# Designing a minibinder against an alkylhydroperoxidase

The target was an alkylhydroperoxidase from a Rhodospirillaceae bacterium, and the binder was an 87-residue helical miniprotein.

Target sequence: MSKFSWIETVDRADAGPELLEAFGEVCRGDGSVHNMYQAFATRPDLLILADRFYRELLHNPRRSLEDWLQELVATHVAILCGCKYARDNHGTNFVLLLGDEKRGWAILEALEAGRMPESVDARIAAIITYTEKLTLHPAEMAEGDVAALRAVDLNDAQIFEVNQVAANFSYWARMLNGLGLTTLGEAIGTYEGET

Starting binder: MTEEEKKAAFALIRLLFKNGLKNKDVQEIYQKFLKKYLADDYSFSEDDKEGIKYLKEKFEKNKKKLSGSSSFKVVSSLASSLFSSFL

Predicted complex (target, then binder):
Amino acid sequence: MSKFSWIETVDRADAGPELLEAFGEVCRGDGSVHNMYQAFATRPDLLILADRFYRELLHNPRRSLEDWLQELVATHVAILCGCKYARDNHGTNFVLLLGDEKRGWAILEALEAGRMPESVDARIAAIITYTEKLTLHPAEMAEGDVAALRAVDLNDAQIFEVNQVAANFSYWARMLNGLGLTTLGEAIGTYEGET
Amino acid sequence: MTEEEKKAAFALIRLLFKNGLKNKDVQEIYQKFLKKYLADDYSFSEDDKEGIKYLKEKFEKNKKKLSGSSSFKVVSSLASSLFSSFL
């Protein structure tokens, strides 16, 4: 018997009509449903909204940040929150998308150790600093934190997206850790499947 | 596999990933090659060969879709060299 949640989940085979429809919108190409999505059993409406927000934030071509940079912010939040589920998935994406595997791995190792990576420029360092403060000390945010991002040439759309990726992954990390959700029986990977 | 050959495999996997071909099998192949790359392990196993075969099948089956990517010509050249070397 496997258990990947501290609360009840409903398998797709046992889902009522509304939950079954929601699973159909978020399932992998092979029809399987991520463990974390099965925790939305009593609120399929929230599942659809949470999945849609995530997809629009990270995968909509309107995004103003590089794909690897969004994954860095997401992974950094996961590291700071101690969320293995999100760290393993998004850390892999970051290293892949960065296109420099040794550099990407070294960045992740530094973040795991609580240190500023050595192989980053001022722009990346400012984003790391902002993300850490927002994640660990949201009550202490000040106008100067935004000014620091502008000083490294982020525009308002980019600043907003750094903020939203960090906030969105804080939401996921709290949900995953707070409900004891794990990848038991899953491969680490993307949410997209194929035939 | 040399460092250059591993980078060619990574470029191919990145092309697949950016074009929506990012299933768990592609991810597992990436993680296996990445682990060896980070350890400076140039060995080539039968499992590695099967990984390259899988990537080739995905690349060839989706070539029309992939040809719309700006990196396709460069990655296609690297991929062809990789396939010749190991398949």

The site spanned a helical stretch of the target around Leu96, Glu101 and Lys102, plus a loop near its C-terminus. All structures and binding outcomes here were computed, with no experimental measurements behind them.

Each trial applied three swaps to the incumbent, the best design so far. Swapped residues always belong to the binder, and the partners they contact belong to the target.

## Trial 1: Phe10 to Ala, Gln27 to Leu, Leu34 to Lys

Checked in silico, these swaps looked like a major downgrade, with no reliable pose. Phe10 and Leu34 had packed against target Glu101, Leu34 also against Val95, and Gln27 against Gly189. Removing a ring and charging a greasy position plausibly undermined that packing.

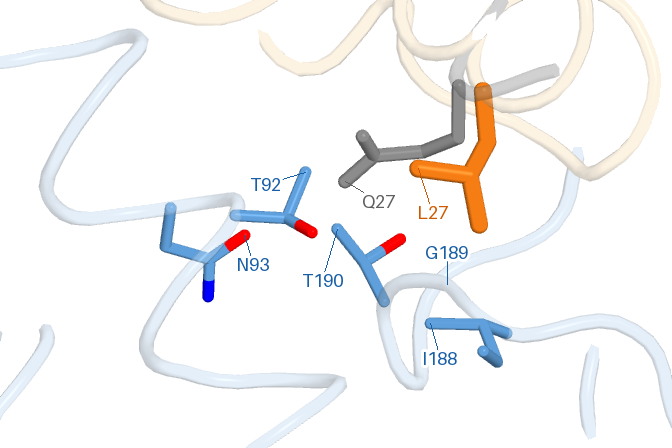
Gln27 to Leu is overlaid on the earlier pose near target Thr92 and Gly189, with the old side chain gray, the new orange and target residues blue. These views use one predicted model apiece and draw its polar contacts as dashes; the text goes by what most predictions agree on, which may be fewer bonds.

## Trial 2: Lys22 to Arg, Tyr30 to Leu, Asp40 to Phe

Predicted binding was far weaker, and the placement uncertain. Lys22 had only grazed the target, but Tyr30 had hydrogen-bonded to target Glu101 and the Leu96 backbone, and Asp40 had formed a salt bridge with Lys102. Neither hydrophobic replacement could supply those polar interactions.

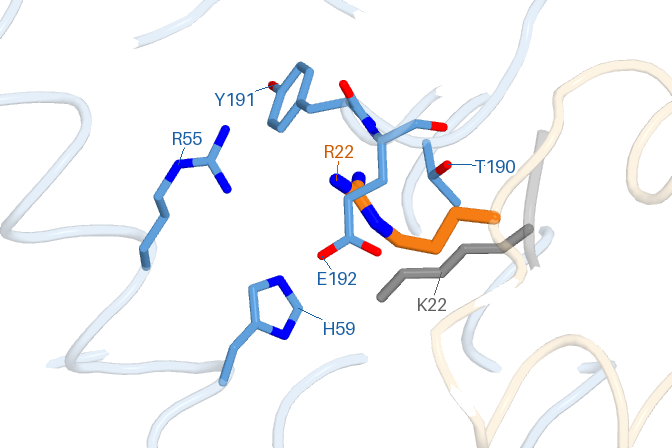
Lys22 to Arg is overlaid near target His59, Thr190 and Glu192.

## Trial 3: Arg14 to Tyr, Lys18 to Phe, Asp40 to Tyr

The model strongly disfavoured this variant and found no convincing pose. The three original residues had made salt bridges to target Glu101, Asp67 and Lys102, respectively, which neutral rings cannot reproduce.

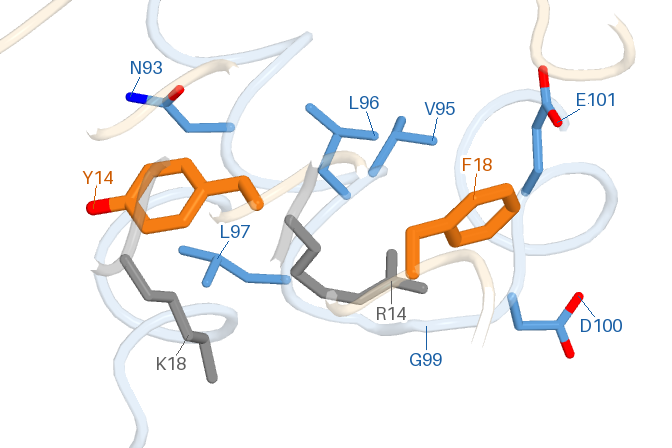
Arg14 to Tyr and Lys18 to Phe appear with target Leu96, Leu97 and Glu101.

## Trial 4: Phe17 to Glu, Leu38 to Val, Tyr54 to Lys

These swaps greatly weakened predicted binding, leaving no dependable complex. Phe17 had rested on target Asn93, Leu96 and Leu97, a largely greasy patch where a carboxylate would probably be costly. Valine shortened the side chain that had reached Lys102 and Trp105, while Tyr54 had been peripheral.

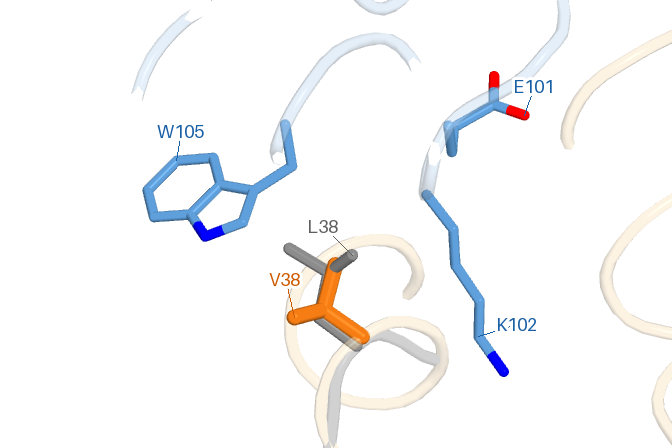
Leu38 to Val is overlaid near target Lys102 and Trp105.

## Trial 5: Phe10 to His, Arg14 to Leu, Lys24 to Thr

In silico, this was a steep downgrade without a settled pose. Arg14 had both paired with target Glu101 and hydrogen-bonded to the Leu96 backbone, and leucine can do neither. Packing by Phe10 on Glu101 and Lys24 on Ala187 may also have suffered.

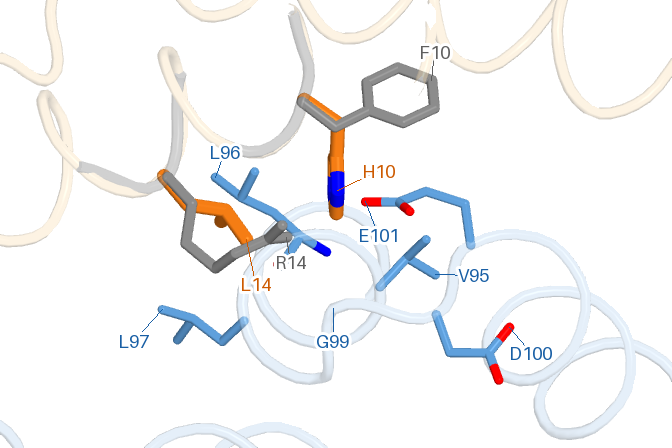
Arg14 to Leu and Phe10 to His are overlaid near target Leu96 and Glu101.

## Trial 6: Arg14 to Leu, Leu21 to Phe, Asn23 to Thr

Computed binding was much weaker, with no trustworthy placement. Asn23 had hydrogen-bonded to target Glu194, which Leu21 merely brushed. Leu14 faring badly with different companions cast suspicion on it without isolating it.

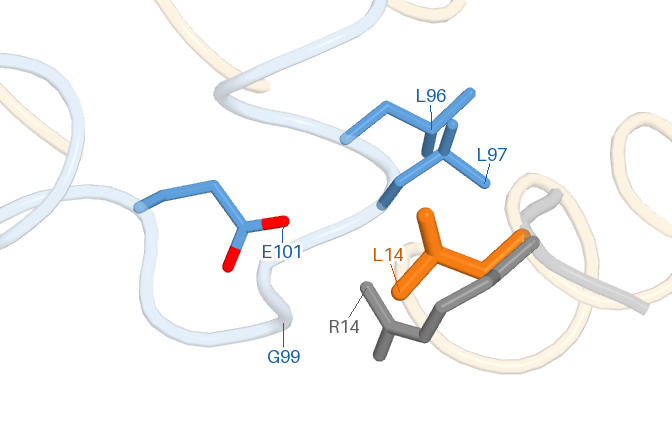
Arg14 to Leu is overlaid near target Leu96, Gly99 and Glu101.

## Trial 7: Leu21 to Arg, Gln27 to Thr, Tyr30 to Arg

Interaction was predicted to be heavily disfavoured, and no clear pose emerged. Tyr30 had lain against target Thr92, Leu96 and Glu101. Arginine offers hydrogen bonds but may replace that ring poorly. Gln27's contact with Gly189 was also at stake, while Leu21 had made little contact.

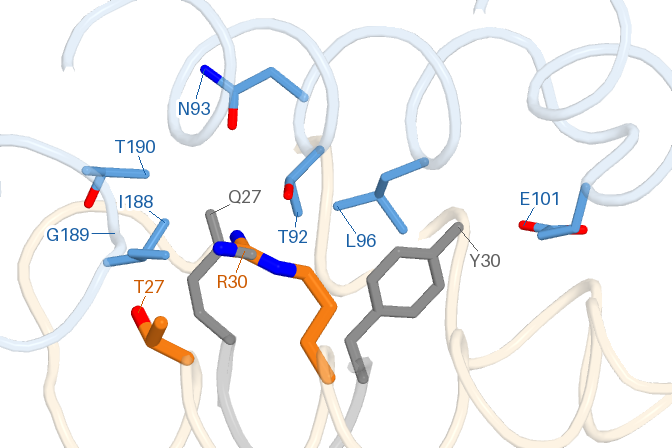
Tyr30 to Arg and Gln27 to Thr are overlaid near target Thr92, Leu96 and Gly189.

## Trial 8: Glu5 to Asp, Lys22 to Phe, Asn23 to His

These swaps strengthened predicted binding, and all three entered the incumbent. Where Lys22 had skimmed the surface, Phe22 packed on target Thr92 and Leu96, plausibly shielding nonpolar surface from water. His23 gave up the hydrogen bond to Glu194, and position 5 made no steady contact either way.

The pose shifted too: binder Phe17 gained target Tyr191, while binder Lys18 lost its salt bridge to target Asp67. The gain could not be assigned to one swap.

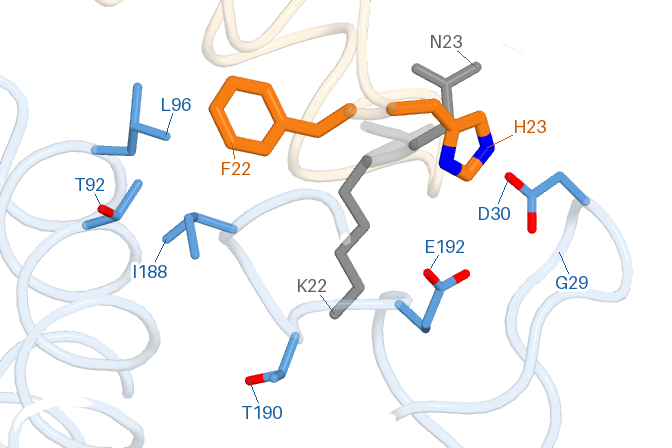
Lys22 to Phe and Asn23 to His appear with target Thr92, Leu96 and Glu192.

## Trial 9: Gly20 to Leu, Lys24 to Gln, Asp40 to Leu

This combination looked far worse in silico and yielded no credible pose. Gly20 and Lys24 had hardly met the target, but Leu40 removed the charge that paired with Lys102. Replacing glycine might also have strained the binder's loop.

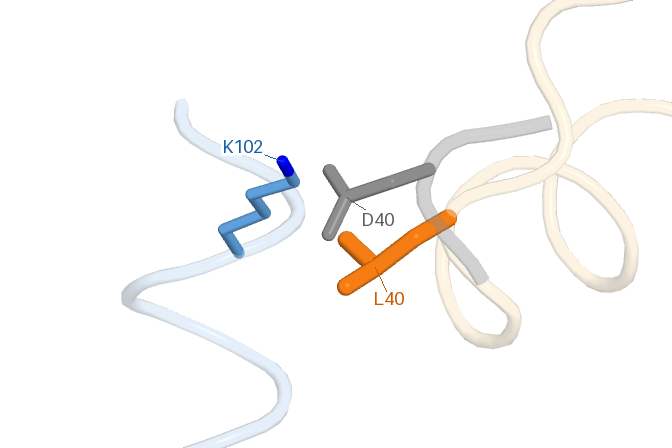
Asp40 to Leu is overlaid near target Lys102.

## Trial 10: Arg14 to Ala, Lys18 to Arg, Lys24 to Leu

Expected binding was far weaker, with the pose unresolved. Arg14 had been hydrogen-bonding to the backbone of target Leu96 and Leu97, which alanine's methyl cannot do. Lys18 had packed on Leu97, and Lys24 had been marginal.

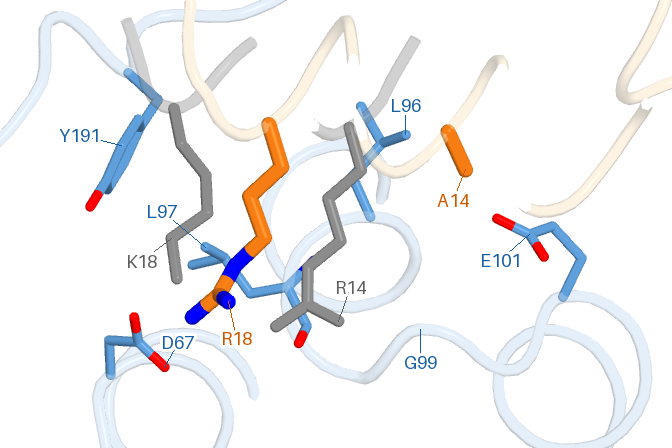
Lys18 to Arg and Arg14 to Ala are overlaid near target Leu96 and Leu97.

## Trial 11: Phe10 to Leu, Phe22 to Asn, Asp40 to Asn

The prediction strongly disfavoured this variant, placing it nowhere reliably. Phe10's ring had packed on target Glu101, and Phe22's on Thr92 and Leu96. Both rings went, and Asn40 kept aspartate's shape without the charge for Lys102.

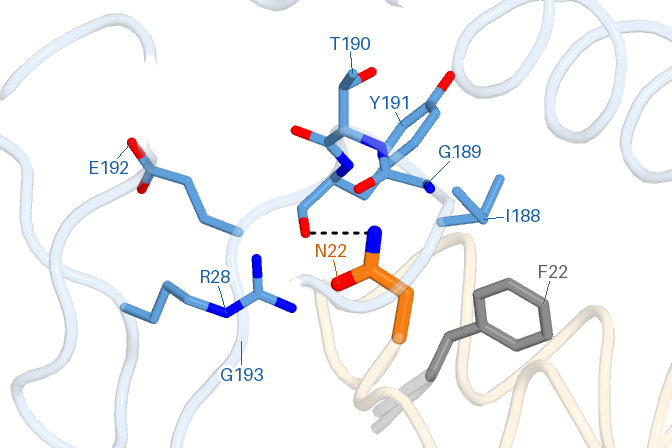
Phe22 to Asn appears with target Ile188, Thr190 and Tyr191.

## Trial 12: Lys6 to Tyr, Gln31 to Phe, Leu34 to Val

These swaps strengthened modelled binding and were carried forward together. Gln31 had been only brushing target Thr92, whereas Phe31 packed on both Thr92 and Trp105. Val34 met Trp105 where Leu34 had met Glu101, and binder Tyr30 gained hydrogen bonds to both of those target residues.

A ring beside a compact branched side chain probably suited the tryptophan's broad face. Position 6 had no lasting contact before or after.

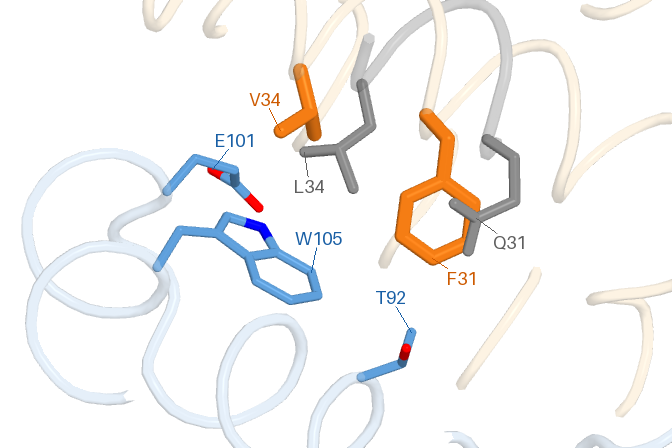
Leu34 to Val and Gln31 to Phe appear with target Thr92, Glu101 and Trp105.

## Trial 13: Arg14 to Glu, Asn19 to Tyr, Tyr37 to Phe

Computationally, this was a large downgrade. Glu14 still touched target Leu96 but lost arginine's backbone hydrogen bond and its salt bridge to Glu101, which it probably repelled. Tyr19 lost a faint contact with Thr195, while Phe37 preserved the packing on Glu101 and Lys102, making position 14 the likeliest cause.

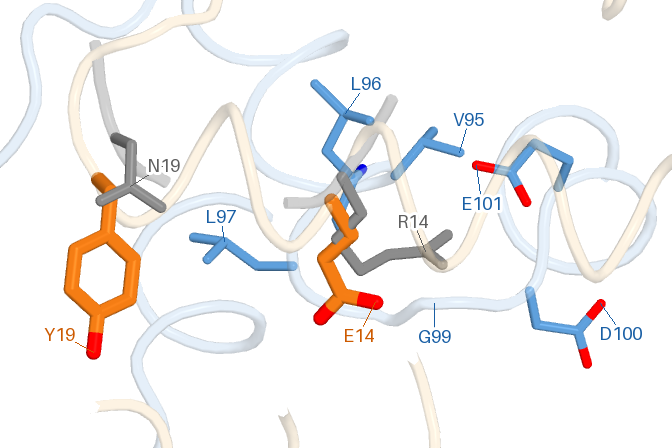
Arg14 to Glu and Asn19 to Tyr appear with target Leu96 and Glu101.

## Trial 14: Phe10 to Tyr, Gln27 to Asn, Tyr30 to Asn

Predicted binding was much weaker, with no well-defined complex. Tyr30 had packed on target Leu96, Glu101 and Trp105, hydrogen-bonding to the last two, and asparagine was probably too short to substitute. Tyr10 added a hydroxyl to the ring beside Glu101, while Gln27 had contributed little contact.

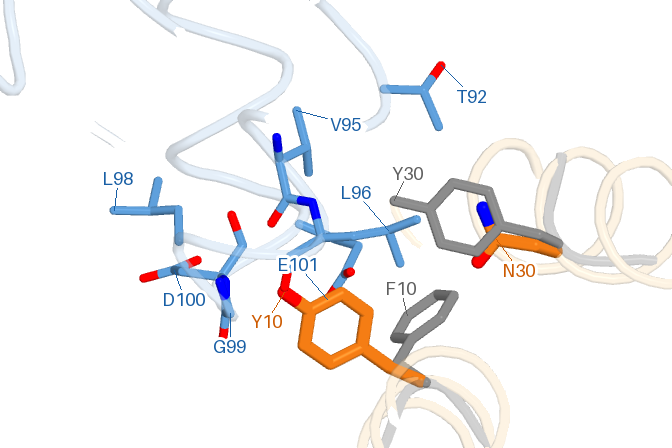
Tyr30 to Asn and Phe10 to Tyr are overlaid near target Leu96 and Glu101.

## Trial 15: Lys18 to Arg, Phe31 to Trp, Leu38 to Ala

The model disfavoured this variant. Trp31 kept phenylalanine's partners, reached target Val95 and Leu108, and hydrogen-bonded to Thr92. However, the pose shifted, binder Tyr30 lost its hydrogen bond to target Trp105, and Ala38 fell short of Lys102. Arg18, like lysine, only grazed Leu97. The losses apparently outweighed the larger ring's reach.

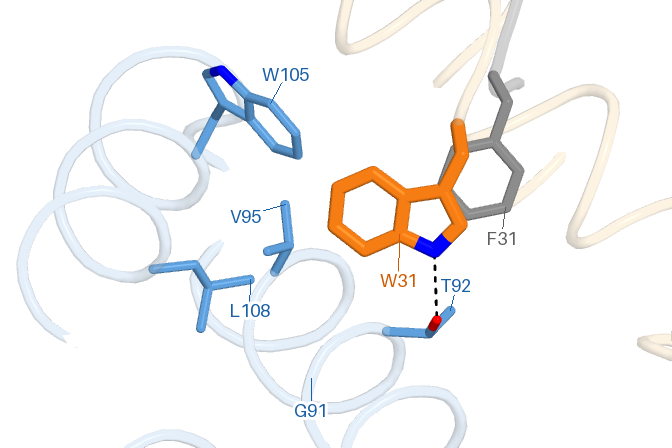
Phe31 to Trp appears with target Thr92, Val95, Trp105 and Leu108.

## Trial 16: His23 to Asn, Phe31 to Gln, Val34 to Leu

These reversions weakened predicted binding. Asn23 gained only a glancing contact with target Glu192. Gln31 hydrogen-bonded to Thr92 and Leu34 returned to Glu101, but both left Trp105, and binder Tyr30 lost its hydrogen bonds to target Glu101 and Trp105. This supported the inference that Phe31 and Val34 helped together.

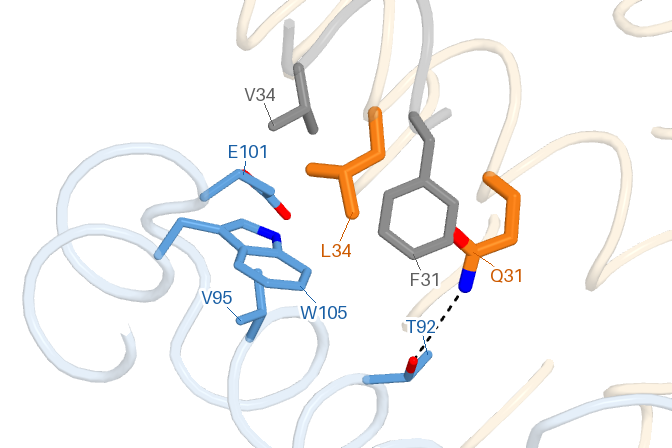
Val34 to Leu and Phe31 to Gln appear with target Thr92, Glu101 and Trp105.

## Trial 17: Phe10 to Lys, Phe22 to Tyr, Phe31 to Asn

In silico, this was a severe downgrade with no secure pose. These phenylalanines had collectively covered target Glu101, Thr92, Leu96 and Trp105. Every replacement was more polar, and so probably costlier to bury.

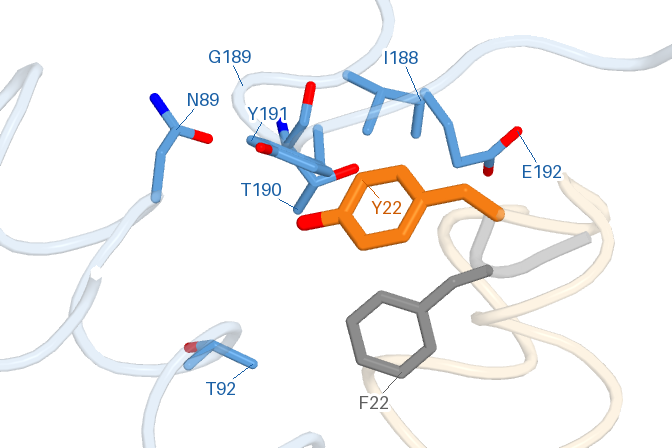
Phe22 to Tyr is overlaid near target Thr92, Thr190 and Tyr191.

## Trial 18: Ile13 to Leu, Phe17 to Tyr, Tyr37 to Glu

Modelled binding was far weaker. The pose moved, and none of the new residues held a steady contact. Ile13 had brushed target Leu96, Phe17 had packed on Asn93, Leu96, Leu97 and Tyr191, and Tyr37 on Glu101 and Lys102. A hydroxyl among the leucines or an acid beside Glu101 could have dislodged the binder.

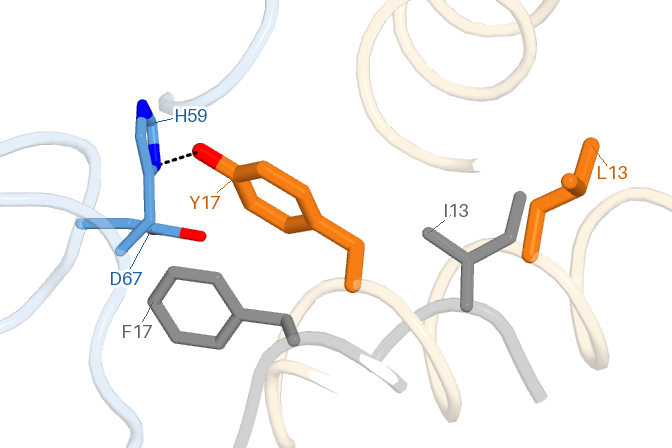
Phe17 to Tyr and Ile13 to Leu appear near target His59 and Asp67, with the old binder overlaid on the new pose.

## What the target wants from a binder

The best design came from trial 12 and carried Asp5, Tyr6, Phe22, His23, Phe31 and Val34. It was predicted to bind far better than the start, with a confidently modelled interface.

Final binder: MTEEDYKAAFALIRLLFKNGLFHKDVQEIYFKFVKKYLADDYSFSEDDKEGIKYLKEKFEKNKKKLSGSSSFKVVSSLASSLFSSFL

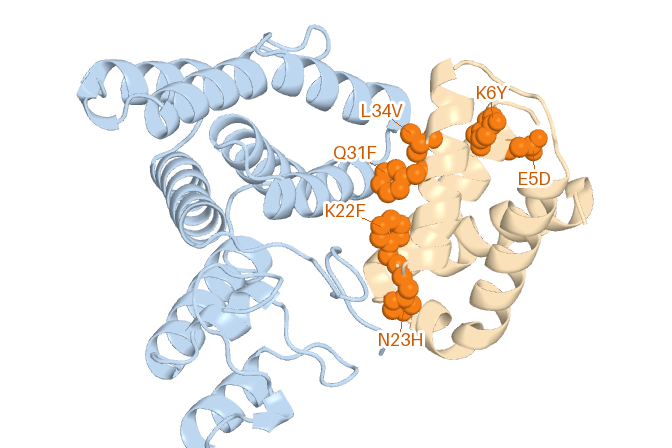
The final complex shows the target in pale blue, the binder in pale orange and the changed side chains as orange spheres.

The predictions favour hydrophobic cover for target Leu96 from binder Phe17 and Phe22, and for target Trp105 from binder Phe31, Val34 and Leu38. Binder Tyr30 links the two patches, with a ring for packing and the capacity to hydrogen-bond to target Glu101 and Trp105.

Around target Glu101 and Lys102, they favour rings at binder positions 10 and 37, a positive Arg14 that also reaches the target backbone, and a negative Asp40. They argue against removing those charges, making the phenylalanines more polar, shortening Leu38, or assuming that a bigger ring must help. Because swaps always came in threes, each single-position preference remains an inference.